# Reading an antibody interface with TorD

The target is the cytoplasmic chaperone TorD from Sphingomonas, possibly a single domain of it: MEQLSPTDALREAISRVGSQSAMGRLVGVTQAAVWGWLKLNKPLPAEHVLLVERETGIPKEVLRPDIYPDDSATPRASLEPAR

The starting antibody Fv has these variable domains: VH: QVQLQQSGAELVKPGASVKLSCKASGYTFTIYDIYWVKQRPGQGLEWIGEIDPNDGITNFNEKFKSKATLTVDKSSSTAYMQLSSLTSEDSAVYYCTRGDYGAYWGQGTLVTVSA VL: DIQMTQSPASLSVSVGETVTITCRASENIDNFLAWYQQKQGKSPQLLVYAADKLEDGVPSRFSGSGSGTQYSLKINSLQSEDFGSYYCQHFKSAPYTFGGGTKLEIK

A model of the two together, with the target as the first chain:
């Protein structure tokens, strides 16, 4: 099973929330900030990870594997975004 | 490849309404806000308002809140702005642009309000 | 609402000169600022986003700088194609207002 890059996980989170502006409203930033993360190939900022996991179902270990390492040896098969 | 194609020039009488269109292509229409901008001849740019095509939520410059109505049609990837109770002060070029720092602009629609 | 004060309103300079255009925001805009060039009869074109990041395809003689409430666009070694109007716009919070513009004219 292929795991999403952190930036692709952010794109999937935005798709599940509906729009960049909807993500901005969820996490308390502007659309310009959300767009900037994607433009610069950044992952979701750490302070938003738990909220976005709760609201989108995308695991924190996928959104920020550098902060929330997956202790499982096997990637989860159920992560199937609209790729 | 991203393109915002605006409707053609309008010649209208005072007191009438006009509905301008902005058709988006080359990207997922619902992901980005659409902004509308006014430019009177020889003058600067004014931000009118925005719409999130995903859910229809709008924000306006207070100056234009009673003048402009913003809508979208997701199925045609088209944003609309209706301008009501037209006066000569509404004669301008109107642009649509995407909410990503204005990286993409429509070509503009000239509206002329003539008595 | 956040007001953008852009200066100068117009500037007459020669090819090869260096110019600086400034925008002052009425409150902190956290680098959520763009600079545009508009040639007569054309749509505005993005030069700089996020205050200091050059849009792809824009010549390196253009640069943006600033933070907080004070921002600048610098054009080094002006070319004949650089004459036109320049605008800043903030993206901190709606309404996303523009500066009043700077008309850059040939001397």
């Amino acid at each position: 099973m292929e795991q999403l890059s952190p930036t692709d996980a952010l794109r999937e989170a935005i798709s599940r929330v509906g729009s960049q502006s909807a993500m901005g409203r969820l996490v308390g930033v502007t659309q310009a900030a959300v767009w900037g993360w994607l433009k610069l190939n950044k992952p979701l900022p750490a302070e938003h990870v738990l909220l976005v996991e709760r609201e989108t179902g995308i695991p924190k270990e996928v959104l920020r594997p550098d902060i929330y390492p997956d202790d499982s040896a096997t990637p989860r098969a159920s992560l199937e975004p609209a790729r | 490849q991203v393109q915002l194609q605006q409707s053609g020039a309008e010649l209208v009488k005072p007191g009438a309404s006009v509905k301008l269109s902005c058709k988006a292509s080359g990207y997922t229409f619902t992901i980005y806000d659409i902004y509308w901008v006014k430019q009177r001849p020889g003058q600067g740019l004014e931000w009118i308002g925005e719409i999130d095509p995903n859910d229809g939520i709008t924000n306006f410059n207070e100056k234009f809140k009673s003048k402009a109505t913003l809508t979208v049609d997701k199925s045609s990837s088209t944003a609309y702005m209706q301008l009501s109770s037209l006066t000569s002060e509404d004669s301008a070029v109107y642009y649509c642009t995407r909410g990503d720092y204005g990286a993409y602009w429509g070509q503009g629609t000239l509206v002329t309000v003539s008595a | 609402d956040i007001q953008m004060t852009q200066s100068p309103a117009s500037l007459s300079v020669s090819v090869g000169e260096t110019v600086t255009i400034t925008c002052r925001a009425s409150e902190n805009i956290d680098n959520f600022l763009a600079w545009y060039q508009q040639k007569q009869g054309k749509s505005p074109q993005l030069l700089v986003y996020a205050a200091d990041k050059l849009e792809d395809g824009v010549p390196s003689r253009f640069s943006g700088s600033g933070s907080g409430t004070q921002y600048s666009l610098k054009i080094n070694s002006l070319q004949s194609e650089d004459f036109g109007s320049y605008y800043c716009q903030h993206f901190k919070s709606a309404p996303y207002t523009f500066g009043g513009g700077t008309k850059l004219e040939i001397k």

The site combines helical residues (I14, S15, V17, Q20, S21, A22, R25, Q31, A32, A33, W35, K39 and L40) with loop residues G18, S19 and T30. At the start, the heavy chain (HC) reaches from G18 to W35, while the light chain (LC) meets A32, A33, W35, K39 and L40. Antibody residues carry HC or LC and are numbered sequentially along each chain; unprefixed residues belong to the target.

All structures and binding outcomes here are computer predictions, not measurements. Each step is compared with the parent sequence, the best design up to that point.

## Step 1: HC Y to S at position 32

What happens when this CDR-H1 tyrosine becomes serine? The design is predicted to bind better. The ring lies against Q20 and W35, whereas the serine hydrogen-bonds to Q31. LC F91 and LC Y96 also engage T30, so the benefit may come partly from a resettled interface. This becomes the parent sequence.

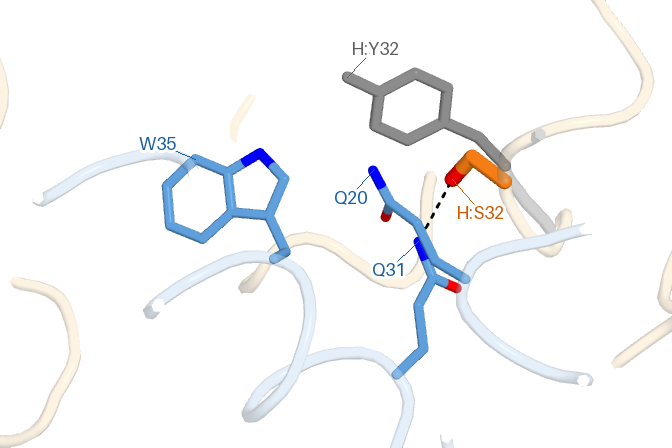
HC Y to S at position 32 near Q20, Q31 and W35, with the old side chain gray, the new one orange and target residues blue. Only one of the repeated predictions is pictured each time, with dashes for its possible hydrogen bonds; a bond that most other predictions lack is treated as absent in the text.

## Step 2: LC F to Y at position 32

Does a hydroxyl on this CDR-L1 ring matter? Predicted affinity stays about level. Either ring rests on A33, whose methyl group offers no hydrogen-bond partner. The mutation is not kept.

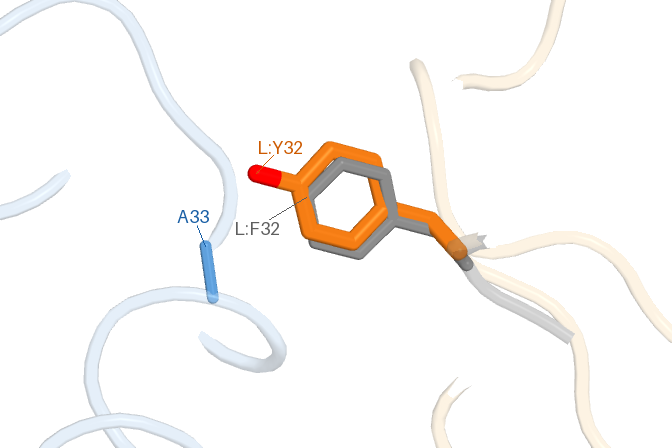
LC F to Y at position 32, beside A33.

## Step 3: HC G to S at position 99

How does serine fare in place of this CDR-H3 glycine? It is predicted to bind worse. Glycine grazes Q31 and A32, serine grazes only Q31, and LC Y96 leaves T30. The loop may need glycine's compactness or backbone freedom, and the parent sequence stands.

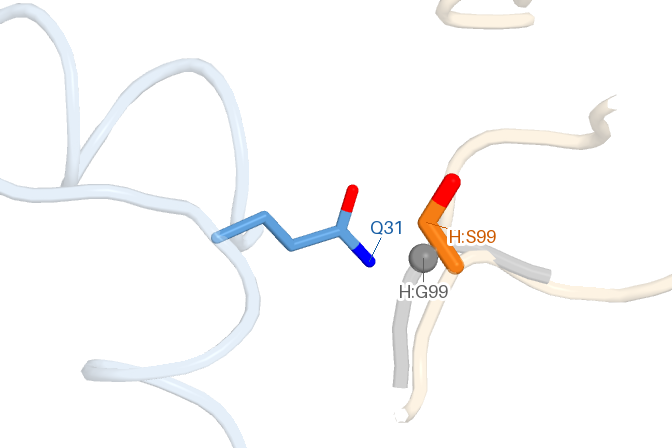
HC G to S at position 99, beside Q31.

## Step 4: HC D to W at position 100, LC K to L at position 92

What do these CDR-H3 and CDR-L3 mutations do together? Predicted affinity falls sharply. HC D100 touches W35; the tryptophan also covers Q31 and A32 and hydrogen-bonds to Q31. However, the hydrogen bonds from HC S32 to Q31 and from the LC F91 backbone to T30 disappear. LC position 92 only skims T30 either way. The bulky indole may displace its neighbors, though neither mutation is tested alone. Both are dropped.

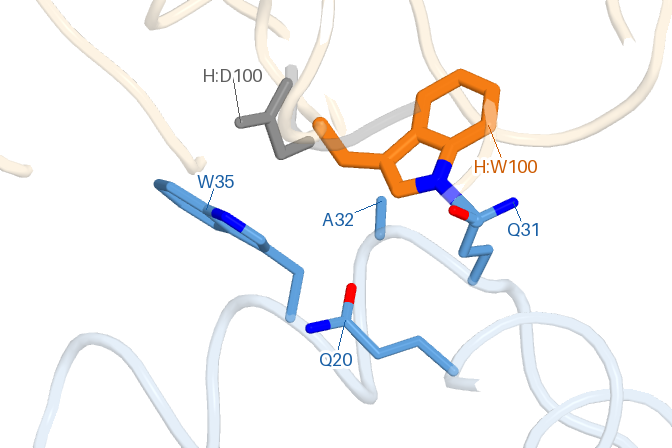
HC D to W at position 100, with Q20, Q31, A32 and W35.

## Step 5: HC G to Y at position 99

What about an aromatic ring at this CDR-H3 position? The result is a poorer predicted binder. Where glycine makes glancing contact, tyrosine presses against Q31 and A32 and hydrogen-bonds to the A32 backbone. Meanwhile HC S32 loses its bond to Q31, and LC D56 its salt bridge to K39. Small and large replacements both fall short, suggesting that glycine itself matters, and it stays.

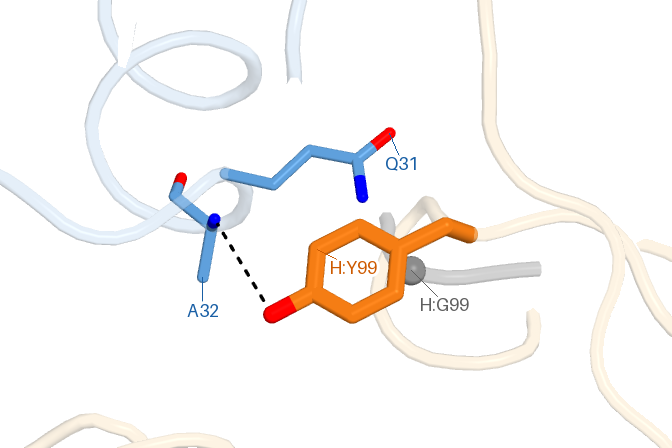
HC G to Y at position 99, with Q31 and A32.

## Step 6: HC I to V at position 31, HC Y to N at position 101, LC Y to F at position 96

How does this trio fare? By the model, it is far less likely to bind. In CDR-H1, valine retains the backbone hydrogen bond to Q20 and shifts its packing from S19 to Q20. In CDR-L3, phenylalanine still meets T30. In CDR-H3, asparagine keeps the tyrosine's contact with W35 but not A32, and the LC D56 bridge to K39 also goes. Losing the HC Y101 ring is a plausible but unproven cause. None is kept.

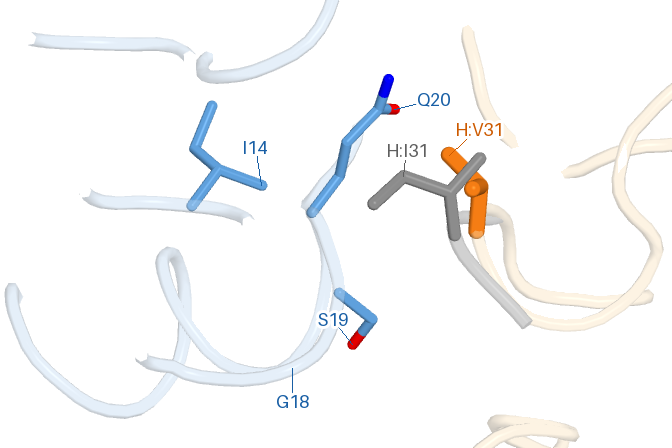
HC I to V at position 31, with I14, G18, S19 and Q20.

## Step 7: HC N to S at position 54, HC G to S at position 99

What follows from serines in both CDR-H2 and CDR-H3? The predicted effect is negative. HC N54 sits against G18, while the shorter serine only brushes G18 and S19. HC S99 stays at the fringe of Q31 and A32, and LC Y96 again leaves T30. The mutation at 99 is unfavorable alone, so it could explain the result. Both are discarded.

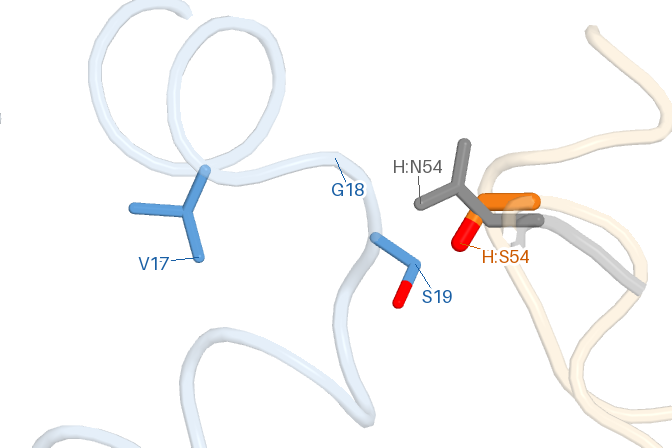
HC N to S at position 54, with V17, G18 and S19.

## Step 8: HC G to D at position 56

Does an extra negative charge in CDR-H2 make a difference? The predicted effect is neutral. Neither glycine nor aspartate holds a lasting contact with the target, so the charge apparently finds no partner there. The parent sequence is unchanged.

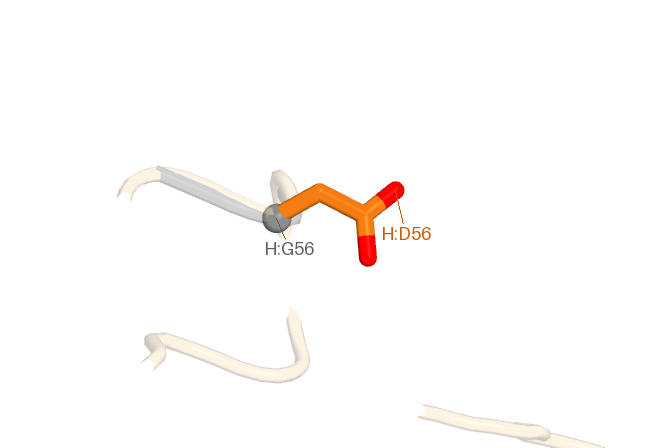
HC G to D at position 56, with no target residue near enough to draw.

## Step 9: LC D to S at position 56, LC Y to L at position 96

How does the design respond to these CDR-L2 and CDR-L3 mutations? It is predicted to bind about as well as before. Serine gives up the salt bridge to K39, LC E55 loses its own, and leucine only skims T30 where tyrosine rests on it. In exchange, HC G99 forms a backbone hydrogen bond with A32, and HC D52 touches S21. The losses may be offset, or simply minor. Neither mutation is kept.

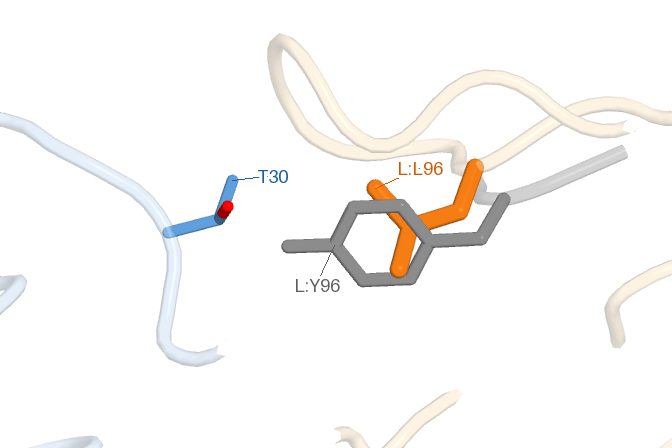
LC Y to L at position 96, beside T30.

## Step 10: HC D to L at position 52, LC F to Y at position 32

What comes of a CDR-H2 leucine paired with the CDR-L1 tyrosine? The design is predicted to bind much worse. HC D52 hydrogen-bonds to S19 and forms a salt bridge with R25; leucine can do neither and merely leans on S21. HC N54 also loses G18. The LC ring stays on A33 and is neutral alone, which points to the missing carboxylate. Both mutations are dropped.

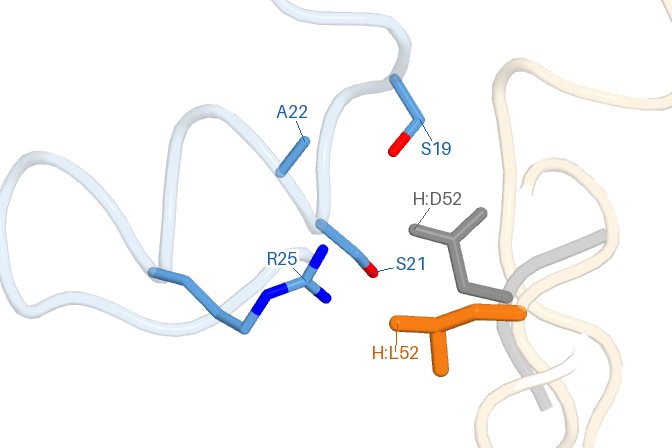
HC D to L at position 52, with S19, S21, A22 and R25.

## Step 11: HC I to V at position 31

What does this CDR-H1 valine do alone? Predicted affinity hardly moves. Packing shifts from S19 to Q20, while the backbone hydrogen bond to Q20, which needs no particular side chain, persists. The drop in step 6 therefore probably involves the other mutations. Isoleucine stays.

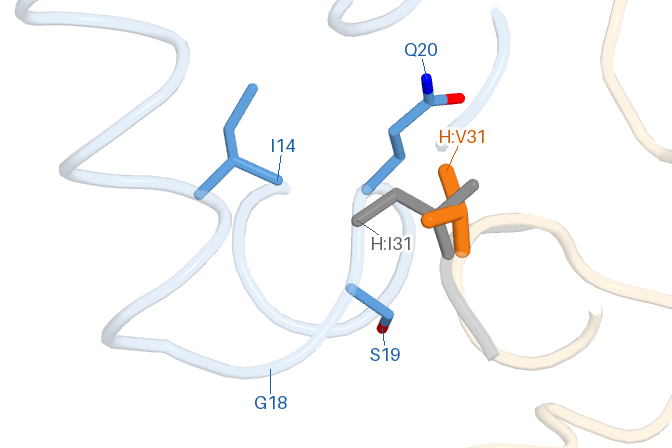
HC I to V at position 31, near I14, G18, S19 and Q20.

## Step 12: HC G to L at position 99, HC Y to S at position 101, LC E to Y at position 55

How do these CDR-H3 and CDR-L2 mutations combine? The model finds the design less likely to bind. Leucine makes firmer contact with Q31 than glycine does, but serine at 101 loses A32 and only grazes W35. LC Y55 has no stable target contact to replace the glutamate's bridge to K39. The CDR-H3 losses echo earlier steps, although the contributions cannot be separated. The parent sequence stands.

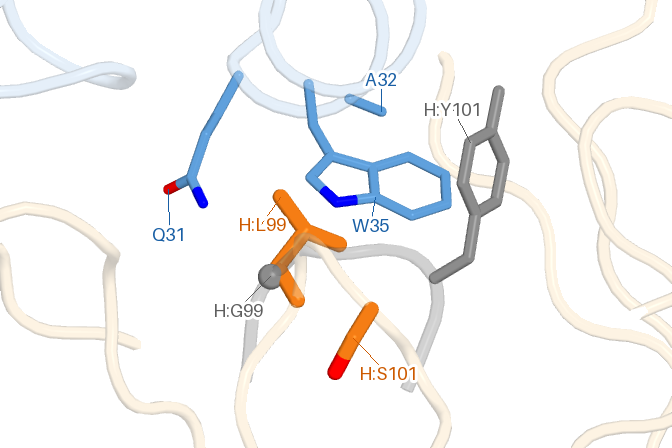
HC Y to S at position 101 and G to L at position 99 near Q31, A32 and W35, with the old binder laid onto the new pose.

## Step 13: HC D to S at position 33, LC E to T at position 55

What happens when these CDR-H1 and CDR-L2 acids become small hydroxyl residues? Predicted affinity rises. HC S33 keeps the aspartate's hydrogen bond to S21 and its backbone bond to Q31. LC T55 gives up the bridge to K39, and HC N54 gains contact with S19. These contacts do not clearly explain the gain. Serine may bond without the cost of burying a charge, but neither mutation is isolated. Both enter the parent sequence.

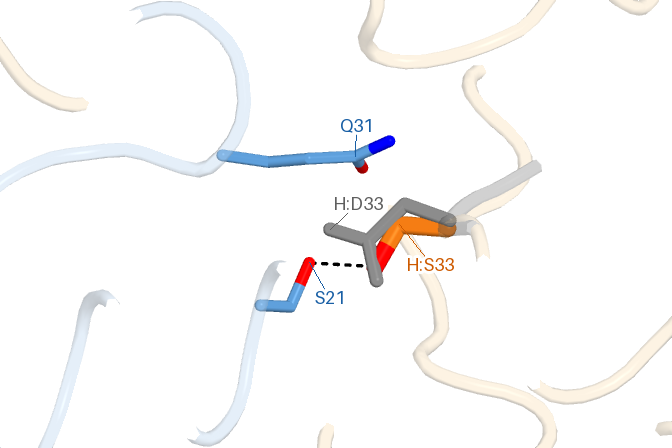
HC D to S at position 33, with S21 and Q31.

## Step 14: HC S to Y at position 32, HC N to S at position 54, LC F to Y at position 32

What is the effect of restoring the CDR-H1 tyrosine alongside these other mutations? The predicted effect is negative. HC Y32 trades the hydrogen bond to Q31 for contact with Q20, without reaching W35. HC S54 loosens the asparagine's hold on G18 and S19, while LC Y32 stays on A33. Either HC mutation could be responsible, and none is retained.

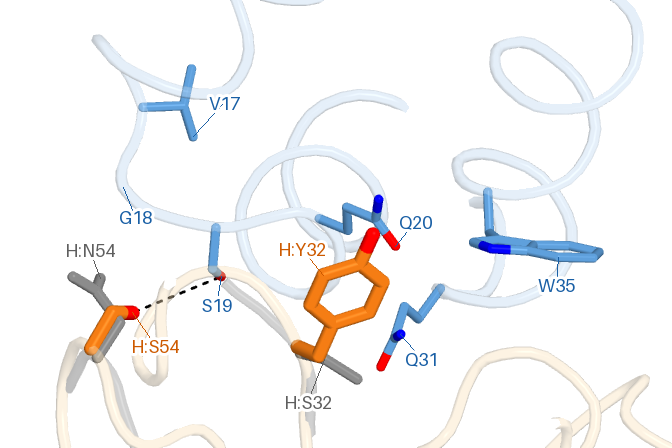
HC N to S at position 54 and S to Y at position 32, with G18, S19, Q20, Q31 and W35.

## Step 15: LC F to Y at position 32

How does this CDR-L1 mutation behave alone in the current parent sequence? Predicted binding is essentially unchanged. Both rings again lie on A33, which supports attributing step 14 to the HC mutations. Phenylalanine stays.

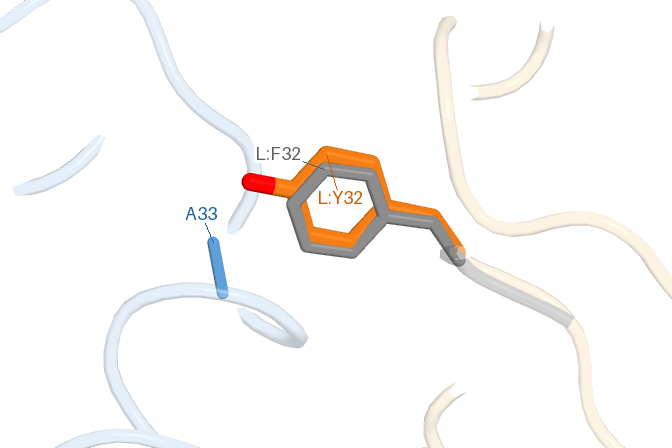
LC F to Y at position 32, next to A33.

## Step 16: HC S to Y at position 32, HC D to A at position 100, LC Y to F at position 49

What do these CDR-H1, CDR-H3 and framework mutations yield? The design is a better predicted binder. HC Y32 gives up the bond to Q31 but meets both Q20 and W35. HC A100 extends the aspartate's W35 contact to Q31 and A32, and LC F49 adds L40 to W35 and K39. The backbone bond to Q31 passes from HC S33 to HC G99. Removing a charge and a hydroxyl may allow closer nonpolar packing, though no single mutation can be credited. All are carried forward.

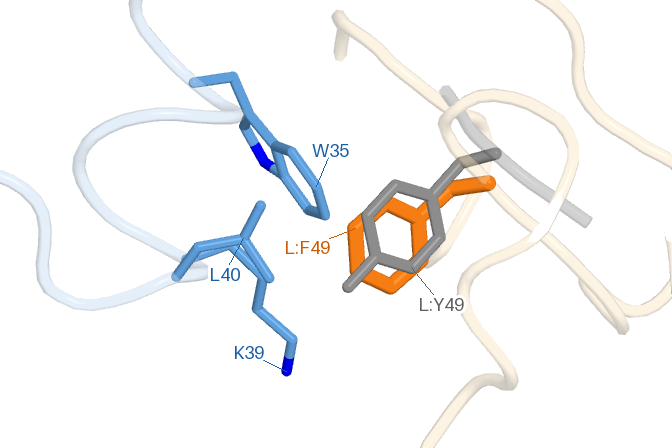
LC Y to F at position 49, with W35, K39 and L40.

## The resulting design

Step 16 gives the best design overall: VH: QVQLQQSGAELVKPGASVKLSCKASGYTFTIYSIYWVKQRPGQGLEWIGEIDPNDGITNFNEKFKSKATLTVDKSSSTAYMQLSSLTSEDSAVYYCTRGAYGAYWGQGTLVTVSA VL: DIQMTQSPASLSVSVGETVTITCRASENIDNFLAWYQQKQGKSPQLLVFAADKLTDGVPSRFSGSGSGTQYSLKINSLQSEDFGSYYCQHFKSAPYTFGGGTKLEIK

It is predicted to bind far better than the start, with a confidently modelled interface. It differs by HC S33, HC A100, LC F49 and LC T55, with HC position 32 back at tyrosine.

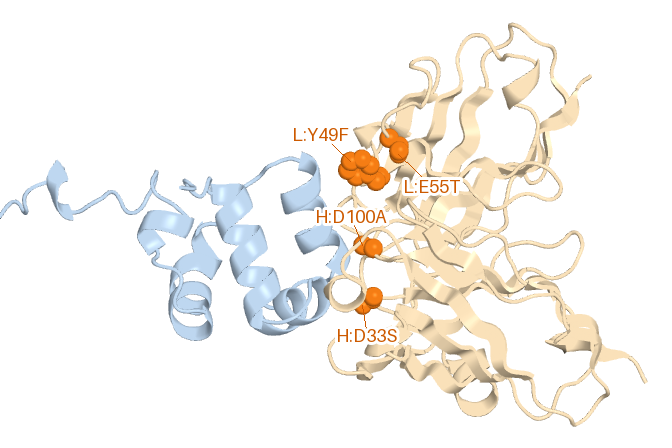
The final complex, with the target pale blue, the binder pale orange and side chains that differ from the start as orange spheres.

## What this target wants

Around S19, S21 and R25, the predictions favor polar partners. The clearest is HC D52, accompanied by HC D55 at R25 and HC N54 along the G18 and S19 loop. Serine suffices at HC position 33 to bond with S21, and either isoleucine or valine at HC position 31 holds the Q20 backbone.

Around Q31, A32 and W35, they favor a compact CDR-H3 with G99, A100 and the Y101 ring, though only the glycine is tested by single mutations. Whether serine or tyrosine suits HC position 32 appears to depend on its neighbors. LC F49 covers W35, K39 and L40, and either phenylalanine or tyrosine at LC position 32 serves A33. Salt bridges to K39 seem negotiable.

The predictions argue against replacing HC G99 or putting leucine at HC position 52. More tentatively, they disfavor tryptophan at HC position 100 and shrinking HC Y101 or HC N54. Added contacts at a mutated residue are no guarantee of better predicted binding, especially when its neighbors lose theirs.